YaaA is a small bacterial protein containing an S4 domain. The site bound by this antibody Fv spans helix, strand and glycine-rich loops, where exposed backbone and hydrophobic side chains lie among charged ones.

Target sequence: MKIETEYIKLDSFLKAENIVASGGEAKIIIAEGGVRVNGEVETRRGRKLRPGDRVEAGGETLVVE

Starting Fv: VH: QVQLVQSGAEVKKPGASVKVSCKASGYFFTVNIMNWMRQAPGQGLEWMGWILGLQGKTKYADKFQGRVTFTLDTSISTAYMELSRLRSDDTAVYYCARSIPADLGELDYWGQGTLVTVSS VL: DVVMTQSPLSLPVTLGQPASISCRSSQSVLKSNGYNELHWYLQKPGQSPQLLIYKVSNRASGVPDRFSGSGSGTDFTLKISRVEAEDVGVYYCMQGLQIPYTFGQGTKLEIK

Co-folded model of the target and the binder:
């Protein structure tokens, strides 16, 4: 997805990409180790994502643009 | 403690359908992936597809596309696999197995298997 | 489809001796994140498969350290340093990179 801001938080990104339906679901999937950012498991829901970052979750590999 | 408990053995005639259940416990069912595999008697393992608990997103192996349907009942933490238009070569033990969304091909916990026999 | 080829298919071993199983994929299983999506399962007689080794070389929980995995790209090996009676069963390699995920044919390990 393209962003117009400097960054997007990981939980917001997962919701915007329809990986999760709510912030509550995002919190759970992130805390349970179900998300990788740039190849590494990320457990911080507030992780800042910038253009070029790659997110793996929900059977998808997604790029922030 | 993660457990996956499957429904009992089934005997079916060609042309019928079968629905196998897989009840999960010991983890957050809705945020994880349920995979389905089968193993014909004396044969190896074959992946059929997966379903993601959150939004019911599915992936099916092309071989089963159009004949298999995965569903969930999140209120009882149960996944279902339904296979239609059964043939004798669908005789197999059917397994459910969990993976986490970040590591799709890692099948870390398996159900006990459900024998489905298709015979005339 | 990615074809996974195991050798040997039958592996009789004397108790206490090492064992080695080869797995070759028809295509690279290296994911863009740098991990090879190659996993090993053990199916003991009368049981469901169980995860043994994930991402080439990582032992699953409860797996003894006599089990090790190695390899990269298309060529992978599972080793057992000293075979015990409880190690009897069929060993499967699996690629988890491309759908459909695919398994090798299995290697049946037996005590001779």
């Amino acid at each position: 997805m393209k962003i117009e801001t400097e960054y997007i938080k990981l939980d917001s990104f997962l919701k915007a990409e329809n990986i999760v339906a709510s912030g509550g679901e995002a919190k759970i999937i992130i805390a349970e180790g179900g998300v990788r950012v740039n190849g590494e498991v990320e457990t911080r829901r507030g992780r800042k994502l910038r253009p070029g970052d790659r997110v793996e979750a929900g059977g998808e590999t997604l790029v922030v643009e | 403690q993660v457990q996956l408990v499957q429904s009992g053995a089934e005997v079916k005639k060609p042309g019928a359908s079968v629905k196998v259940s897989c009840k999960a416990s010991g983890y957050f069912f809705t945020v994880n992936i349920m995979n389905w595999m089968r193993q014909a008697p004396g044969q190896g393992l074959e992946w059929m597809g997966w379903i993601l608990g959150l939004q019911g997103k599915t992936k099916y192996a092309d071989k089963f596309q159009g004949r298999v349907t995965f569903t969930l009942d999140t209120s009882i933490s149960t996944a279902y696999m339904e296979l239609s238009r059964l043939r004798s070569d669908d005789t197999a033990v059917y397994y459910c197995a969990r993976s986490i969304p970040a590591d799709l091909g890692e099948l870390d916990y398996w159900g006990q298997g459900t024998l489905v026999t298709v015979s005339s | 489809d990615v074809v996974m080829t195991q050798s040997p298919l039958s592996l009789p071993v004397t108790l206490g001796q090492p064992a080695s199983i080869s797995c070759r994929s028809s295509q690279s299983v290296l994911k863009s994140n740098g991990y090879n999506e190659l996993h090993w399962y053990l199916q003991k007689p009368g049981q469901s498969p169980q995860l043994l080794i994930y991402k080439v070389s990582n032992r699953a929980s409860g797996v003894p350290d006599r089990f090790s995995g190695s390899g990269s790209g298309t060529d992978f090996t599972l080793k057992i340093s000293r075979v015990e009676a409880e190690d009897v069963g069929v060993y499967y390699c699996m690629q988890g990179l491309q759908i459909p995920y695919t398994f090798g044919q299995g290697t049946k390990l037996e005590i001779k």

All structures here are predicted, and the binding outcomes are computed from them rather than measured. Numbering is sequential along each chain; binder residues carry VH or VL, and the rest are the target's.

Carrying VH L52→D, the binder is predicted to be severely impaired relative to the starting design. This CDR-H2 leucine rests against target G58, and the mutant cannot be placed reliably. A glycine surface offers little to compensate a buried carboxylate, which may be the problem.

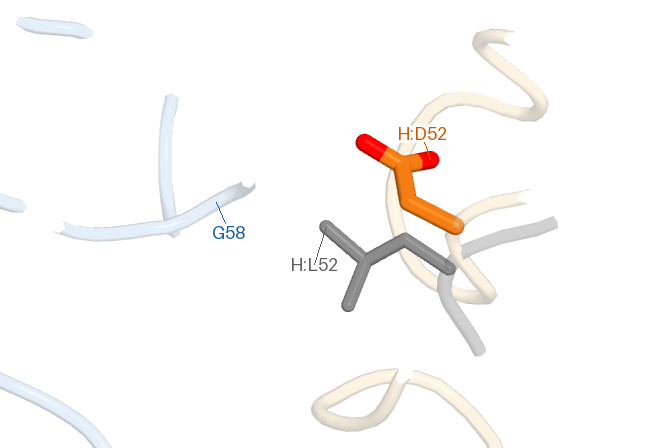
VH L52→D beside target G58, with the old side chain gray, the new one orange and the target blue. In every panel, a dashed line is a polar contact in that particular model; the discussion ignores those that don't recur across predictions.

Bearing VH Q55→F and VH K57→N, the binder is expected to bind less strongly. In CDR-H2, the glutamine hydrogen-bonds to the N18 backbone and the lysine forms a salt bridge with E60. The mutant's pose is uncertain, but phenylalanine cannot make that bond and asparagine has no charge, so either could be responsible.

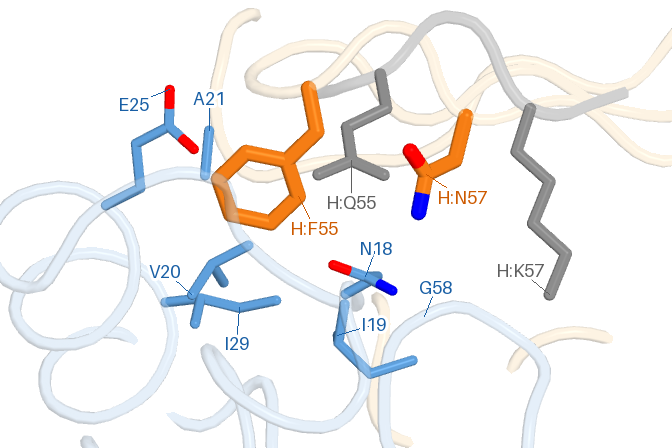
VH Q55→F and VH K57→N near target N18, I19, V20 and G58.

Modeling suggests that, with VH K57→R and VH P101→K, the binder loses affinity. No dependable pose emerges. Arginine could in principle keep the E60 salt bridge, so suspicion falls on CDR-H3, where a long, charged lysine replaces a proline nestled against I29 and A57, though the pair does not separate them.

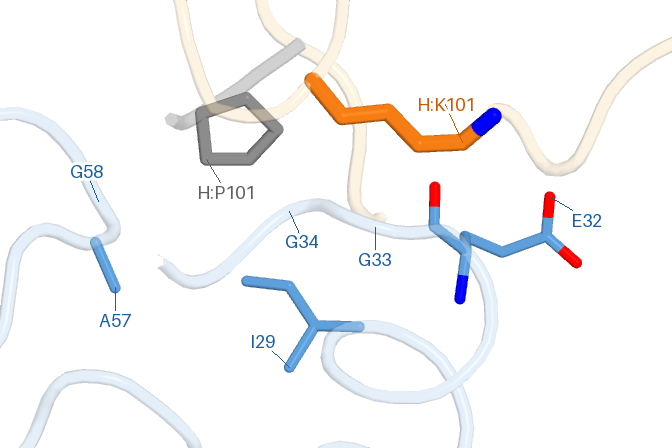
VH P101→K, overlaid on the earlier pose, near target I29, G34 and A57.

VH Q55→K with VL N33→K probably leaves the binder holding less tightly, as modeled. Both original residues make hydrogen bonds, the glutamine to the N18 backbone and the CDR-L1 asparagine to E56. The lysines may be too long to reproduce them, but the new contacts are unresolved.

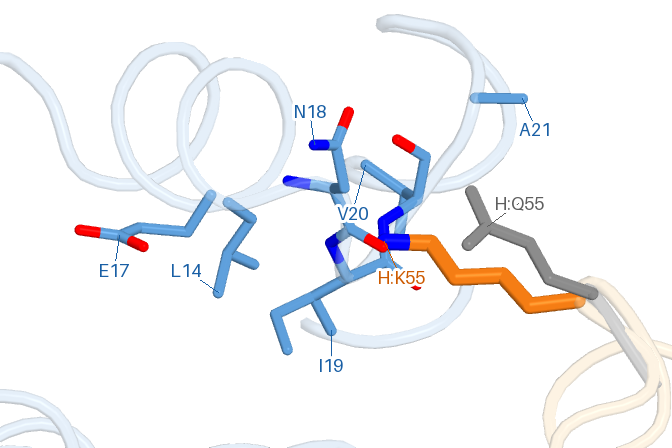
VH Q55→K, overlaid on the earlier pose, near target E17, N18 and I19.

In silico, the VH W50→N mutant's affinity is about on par with the running best. The CDR-H2 tryptophan lies on G59, whereas asparagine makes no lasting contact. VH L104 picks up G58 and VH A102 lets go of R36. The large ring seems dispensable, but the mutation is not carried forward.

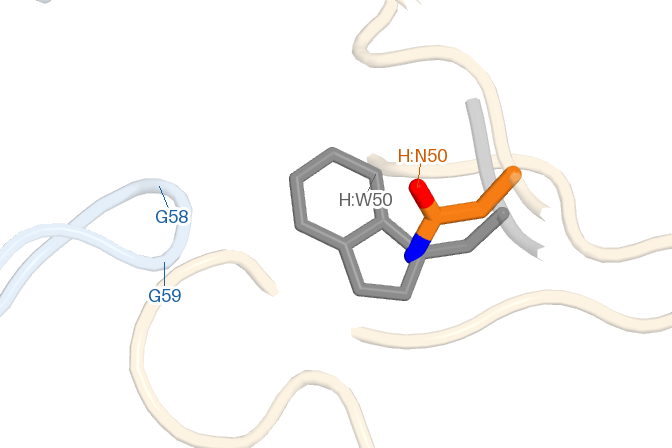
VH W50→N beside target G58 and G59.

With VH V31→M in place, the binder is predicted to underperform the running best. This CDR-H1 valine sits against I29 on the target helix. The mutant has no trustworthy pose; plausibly, a space that suits a compact side chain cannot take the longer methionine.

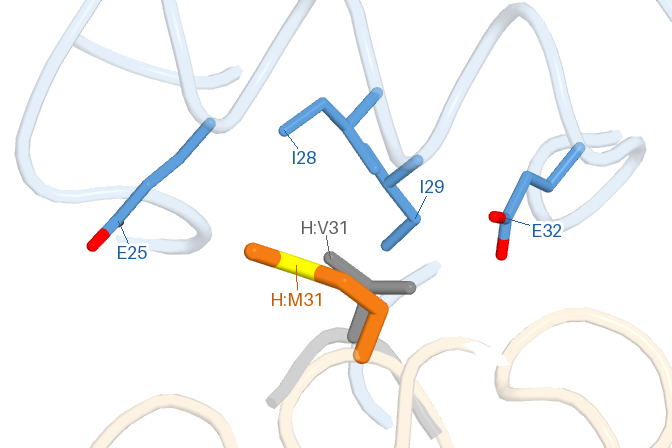
VH V31→M near target E25, I28, I29 and E32.

Carrying VH L54→D, the binder is greatly impaired in computed binding. The CDR-H2 leucine only grazes I19, V20 and E25, and the mutant's placement is unclear. Lost packing hardly explains so large a drop; more likely, a carboxylate is unwelcome beside hydrophobic residues and a glutamate.

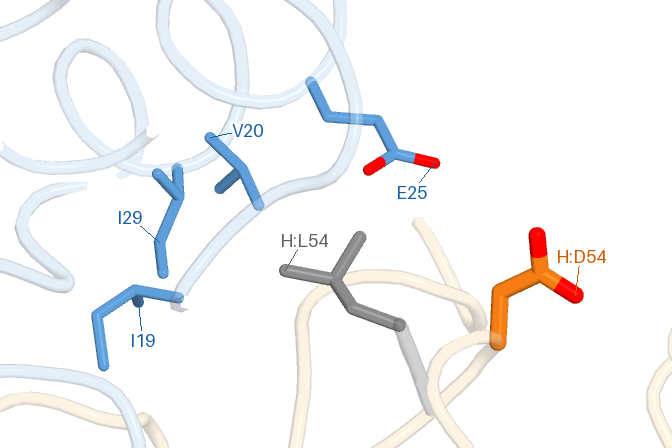
VH L54→D, overlaid on the earlier pose, near target I19, V20, E25 and I29.

Bearing VH F28→T, the binder is predicted to bind more strongly, and becomes the running best. The CDR-H1 phenylalanine leans on I28 and E32. Threonine keeps the I28 contact and hydrogen-bonds to E32, apparently a better match for this partly polar spot, even though VH L52 slips off G58.

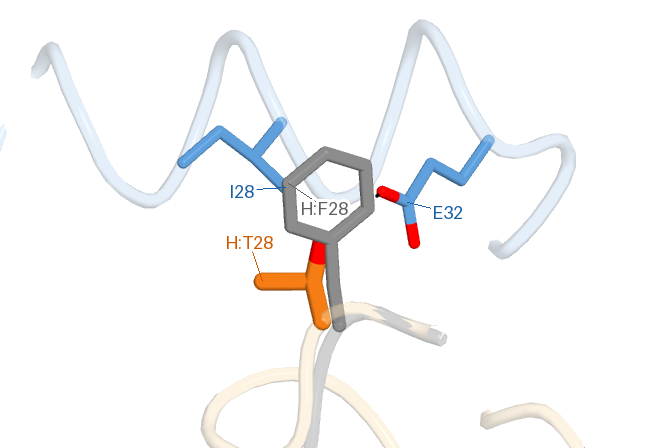
VH F28→T beside target I28 and E32.

Modeling suggests that, upon VH P101→D, affinity falls sharply. In the running best, the proline touches I29 and G34, and its backbone hydrogen-bonds to that of G58. Aspartate yields no reliable pose, and may both loosen CDR-H3 and bury a charge. Lysine here also belongs to a losing mutant.

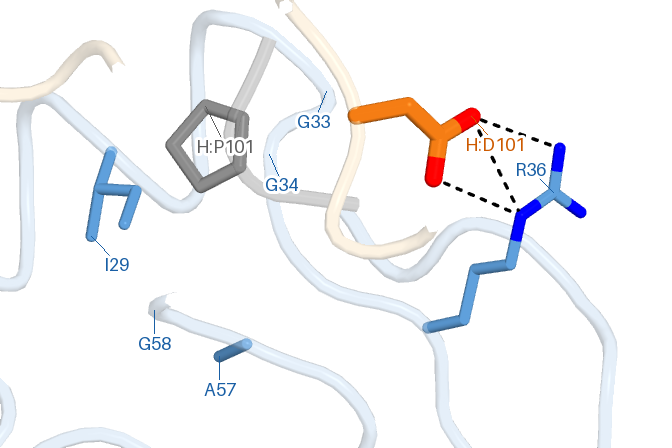
VH P101→D among target I29, G34, A57 and G58.

Together, VH A102→R and VL Y35→W are expected to leave the binder holding far less tightly. The CDR-H3 alanine fits against G34, V35 and R36, with a backbone hydrogen bond to G34, while the CDR-L1 tyrosine bonds to E40. Arginine may overfill the alanine's space, but without a credible pose or single mutants that remains an inference.

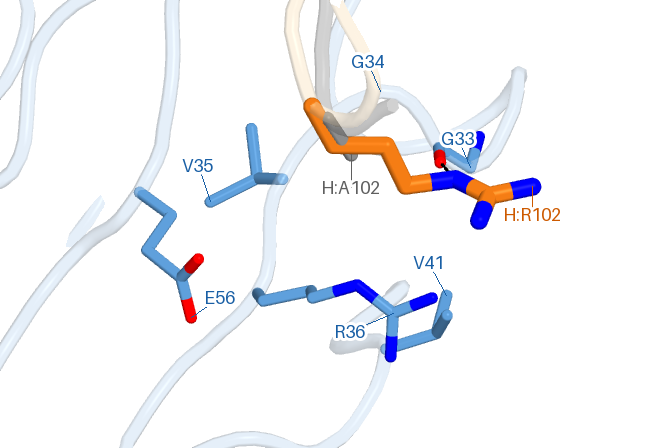
VH A102→R near target G34, V35, R36 and E56.

In silico, the VH I100→N mutant's affinity improves over the running best, and the mutation is kept. The CDR-H3 isoleucine merely brushes G33, whereas asparagine hydrogen-bonds to its backbone, which likely suits this exposed loop. VH L52 and VH P101 gain packing against G58, and VH K57 against E60, although the backbone bonds from VH P101 to G58 and VH A102 to G34 disappear.

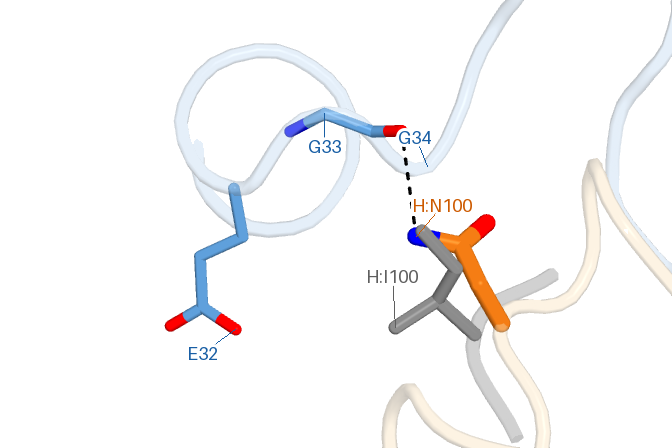
VH I100→N beside target E32, G33 and G34.

With VH D103→R in place, the binder is predicted to fall far short of the running best. The CDR-H3 aspartate forms a salt bridge with R36. The mutant's geometry is uncertain, but reversing the charge presumably turns attraction into repulsion.

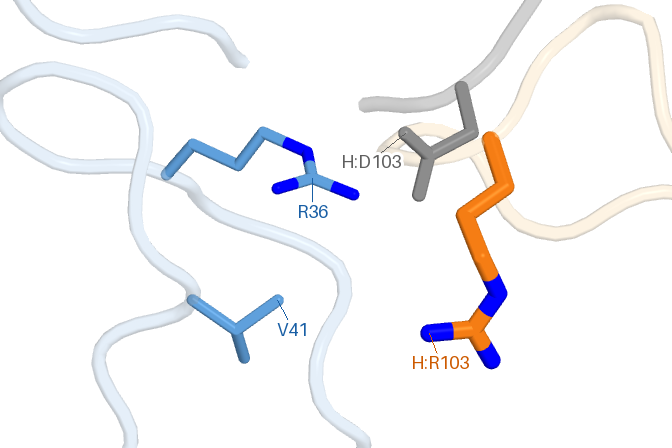
VH D103→R near target R36 and V41.

Carrying VH Q55→N, the binder is modeled as heavily impaired. Glutamine touches N18 and bonds to its backbone; asparagine, a methylene shorter, bonds to the I19 backbone instead. Packing shifts elsewhere, with VH L52 losing G58 and VH A102 trading G34 for E56. Reach seems to matter, though these exchanges do not fully explain the size of the loss.

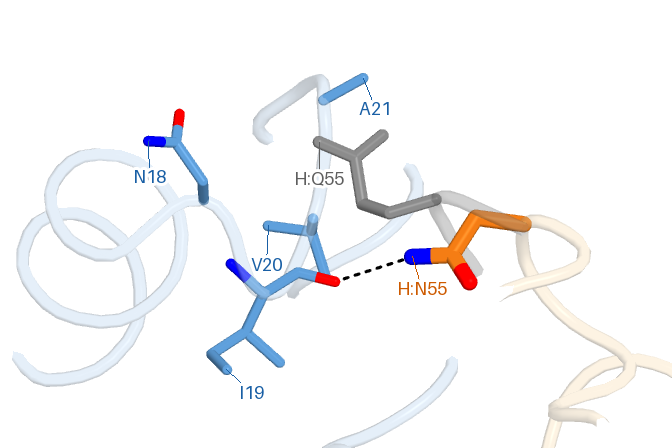
VH Q55→N beside target N18, I19, V20 and A21.

Bearing VH K57→H and VL N33→D, the binder is expected to bind much less strongly. The lysine pairs with E60 and bonds to the G58 backbone, while the asparagine bonds to E56. No clear pose results. A mostly neutral histidine would weaken the salt bridge and aspartate would face a like charge, so both may contribute.

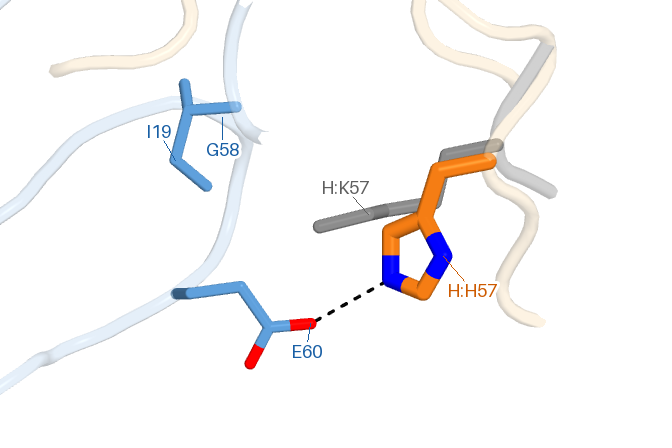
VH K57→H near target I19, G58 and E60.

Modeling suggests that, with VH K57→R and VL Y35→W, the binder gains affinity, and both are carried forward. Arginine keeps the E60 salt bridge and moves its hydrogen bond from the backbone of G58 to that of N18. Tryptophan exchanges the tyrosine's E40 bond for one to the G39 backbone, and VH Q55 adds contacts with N18, V20 and A21. Neither mutation earns the credit alone, but the result suggests that their earlier partners, VH P101→K and VH A102→R, were the liabilities.

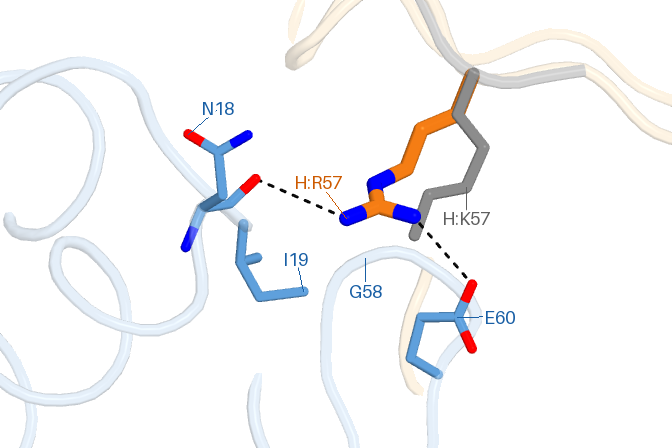
VH K57→R near target N18, I19, G58 and E60.

By prediction, VH L104→P leaves the binder holding more tightly, making a new running best. Both residues lie against G59, so proline may help by stiffening CDR-H3. VH P101 gains packing with G34, VL S32 with R54 and VL W35 with G39, while VH L54 leaves I29 and VL K31 loses its salt bridge to E56.

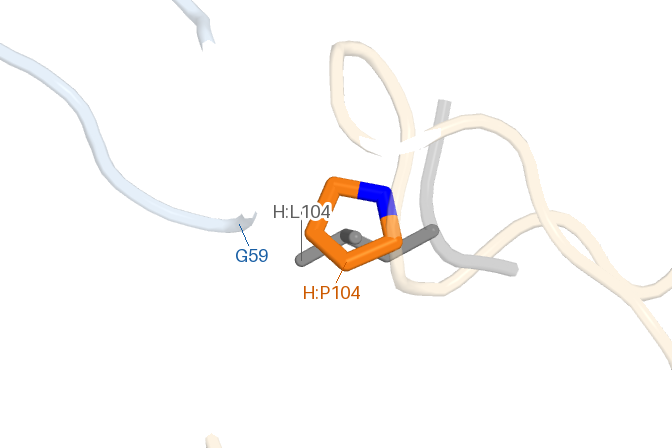
VH L104→P beside target G59.

In silico, the VL G34→P mutant's affinity declines steeply. Neither residue makes sustained contact with the target, so the effect is probably indirect, with proline restricting a CDR-L1 conformation that glycine allows. VL S32 loses R54, VH A102 loses E56 and VH P101 loses target G34, although VH L54 regains I29.

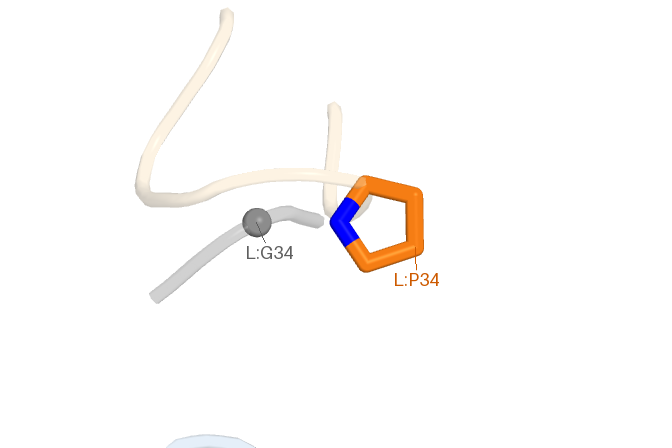
VL G34→P, with no target residue close enough to be drawn.

With VH I33→L in place, the binder is computed to trail the running best. The CDR-H1 isoleucine just skims G59, and leucine makes no consistent contact. Among other shifts, VH N100 loses its G33 bond, VH P101 loses packing with G34 and G58, and VL K31 approaches the like-charged R36. The isoleucine may therefore help position CDR-H3.

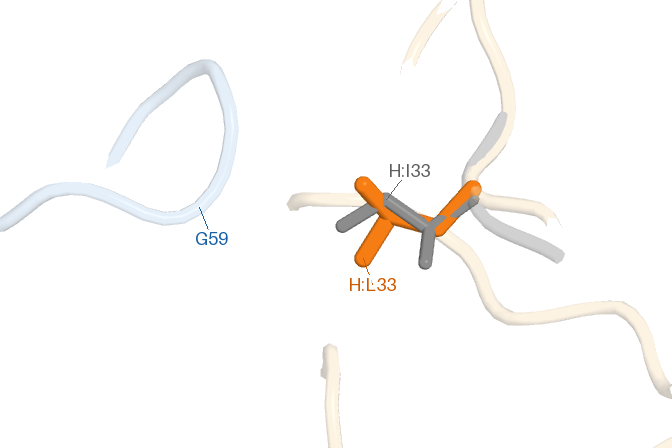
VH I33→L near target G59.

The best design overall carries VH F28→T, VH K57→R, VH I100→N, VH L104→P and VL Y35→W. It has a confidently modeled interface and is predicted to bind far better than the start.

Final Fv: VH: QVQLVQSGAEVKKPGASVKVSCKASGYTFTVNIMNWMRQAPGQGLEWMGWILGLQGRTKYADKFQGRVTFTLDTSISTAYMELSRLRSDDTAVYYCARSNPADPGELDYWGQGTLVTVSS VL: DVVMTQSPLSLPVTLGQPASISCRSSQSVLKSNGWNELHWYLQKPGQSPQLLIYKVSNRASGVPDRFSGSGSGTDFTLKISRVEAEDVGVYYCMQGLQIPYTFGQGTKLEIK

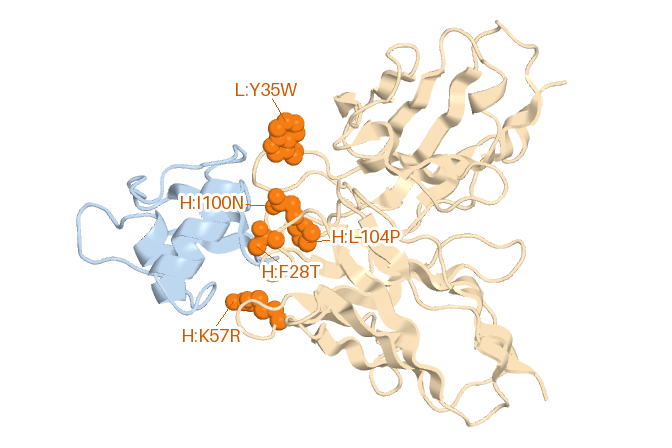
The final complex, with the target pale blue, the binder pale orange and side chains that differ from the start as orange spheres.

The predictions favor a compact CDR-H3 against the target's glycine-rich loops: an amide at VH 100 for the G33 backbone, prolines at VH 101 and VH 104, probably a small residue at VH 102, and an acid at VH 103 for R36. Along the helix, they prefer a small hydrogen-bonding side chain at VH 28 for E32 and a short hydrophobic one at VH 31.

In CDR-H2, they favor leucine over aspartate at VH 52 and VH 54, glutamine's reach at VH 55, and a positive charge at VH 57 facing E60, while VH 50 can do without its ring. In CDR-L1, a neutral amide at VL 33 for E56 and tryptophan at VL 35 for G39 appear suitable, although these, like VH 57, are only tested in paired mutations.

The changes to avoid are charges at close nonpolar contacts, like charges opposite R36 or E56, and extra bulk where small residues already fit. VL G34 and VH I33 are also best preserved, since they appear to shape the binding loops while scarcely meeting the target themselves.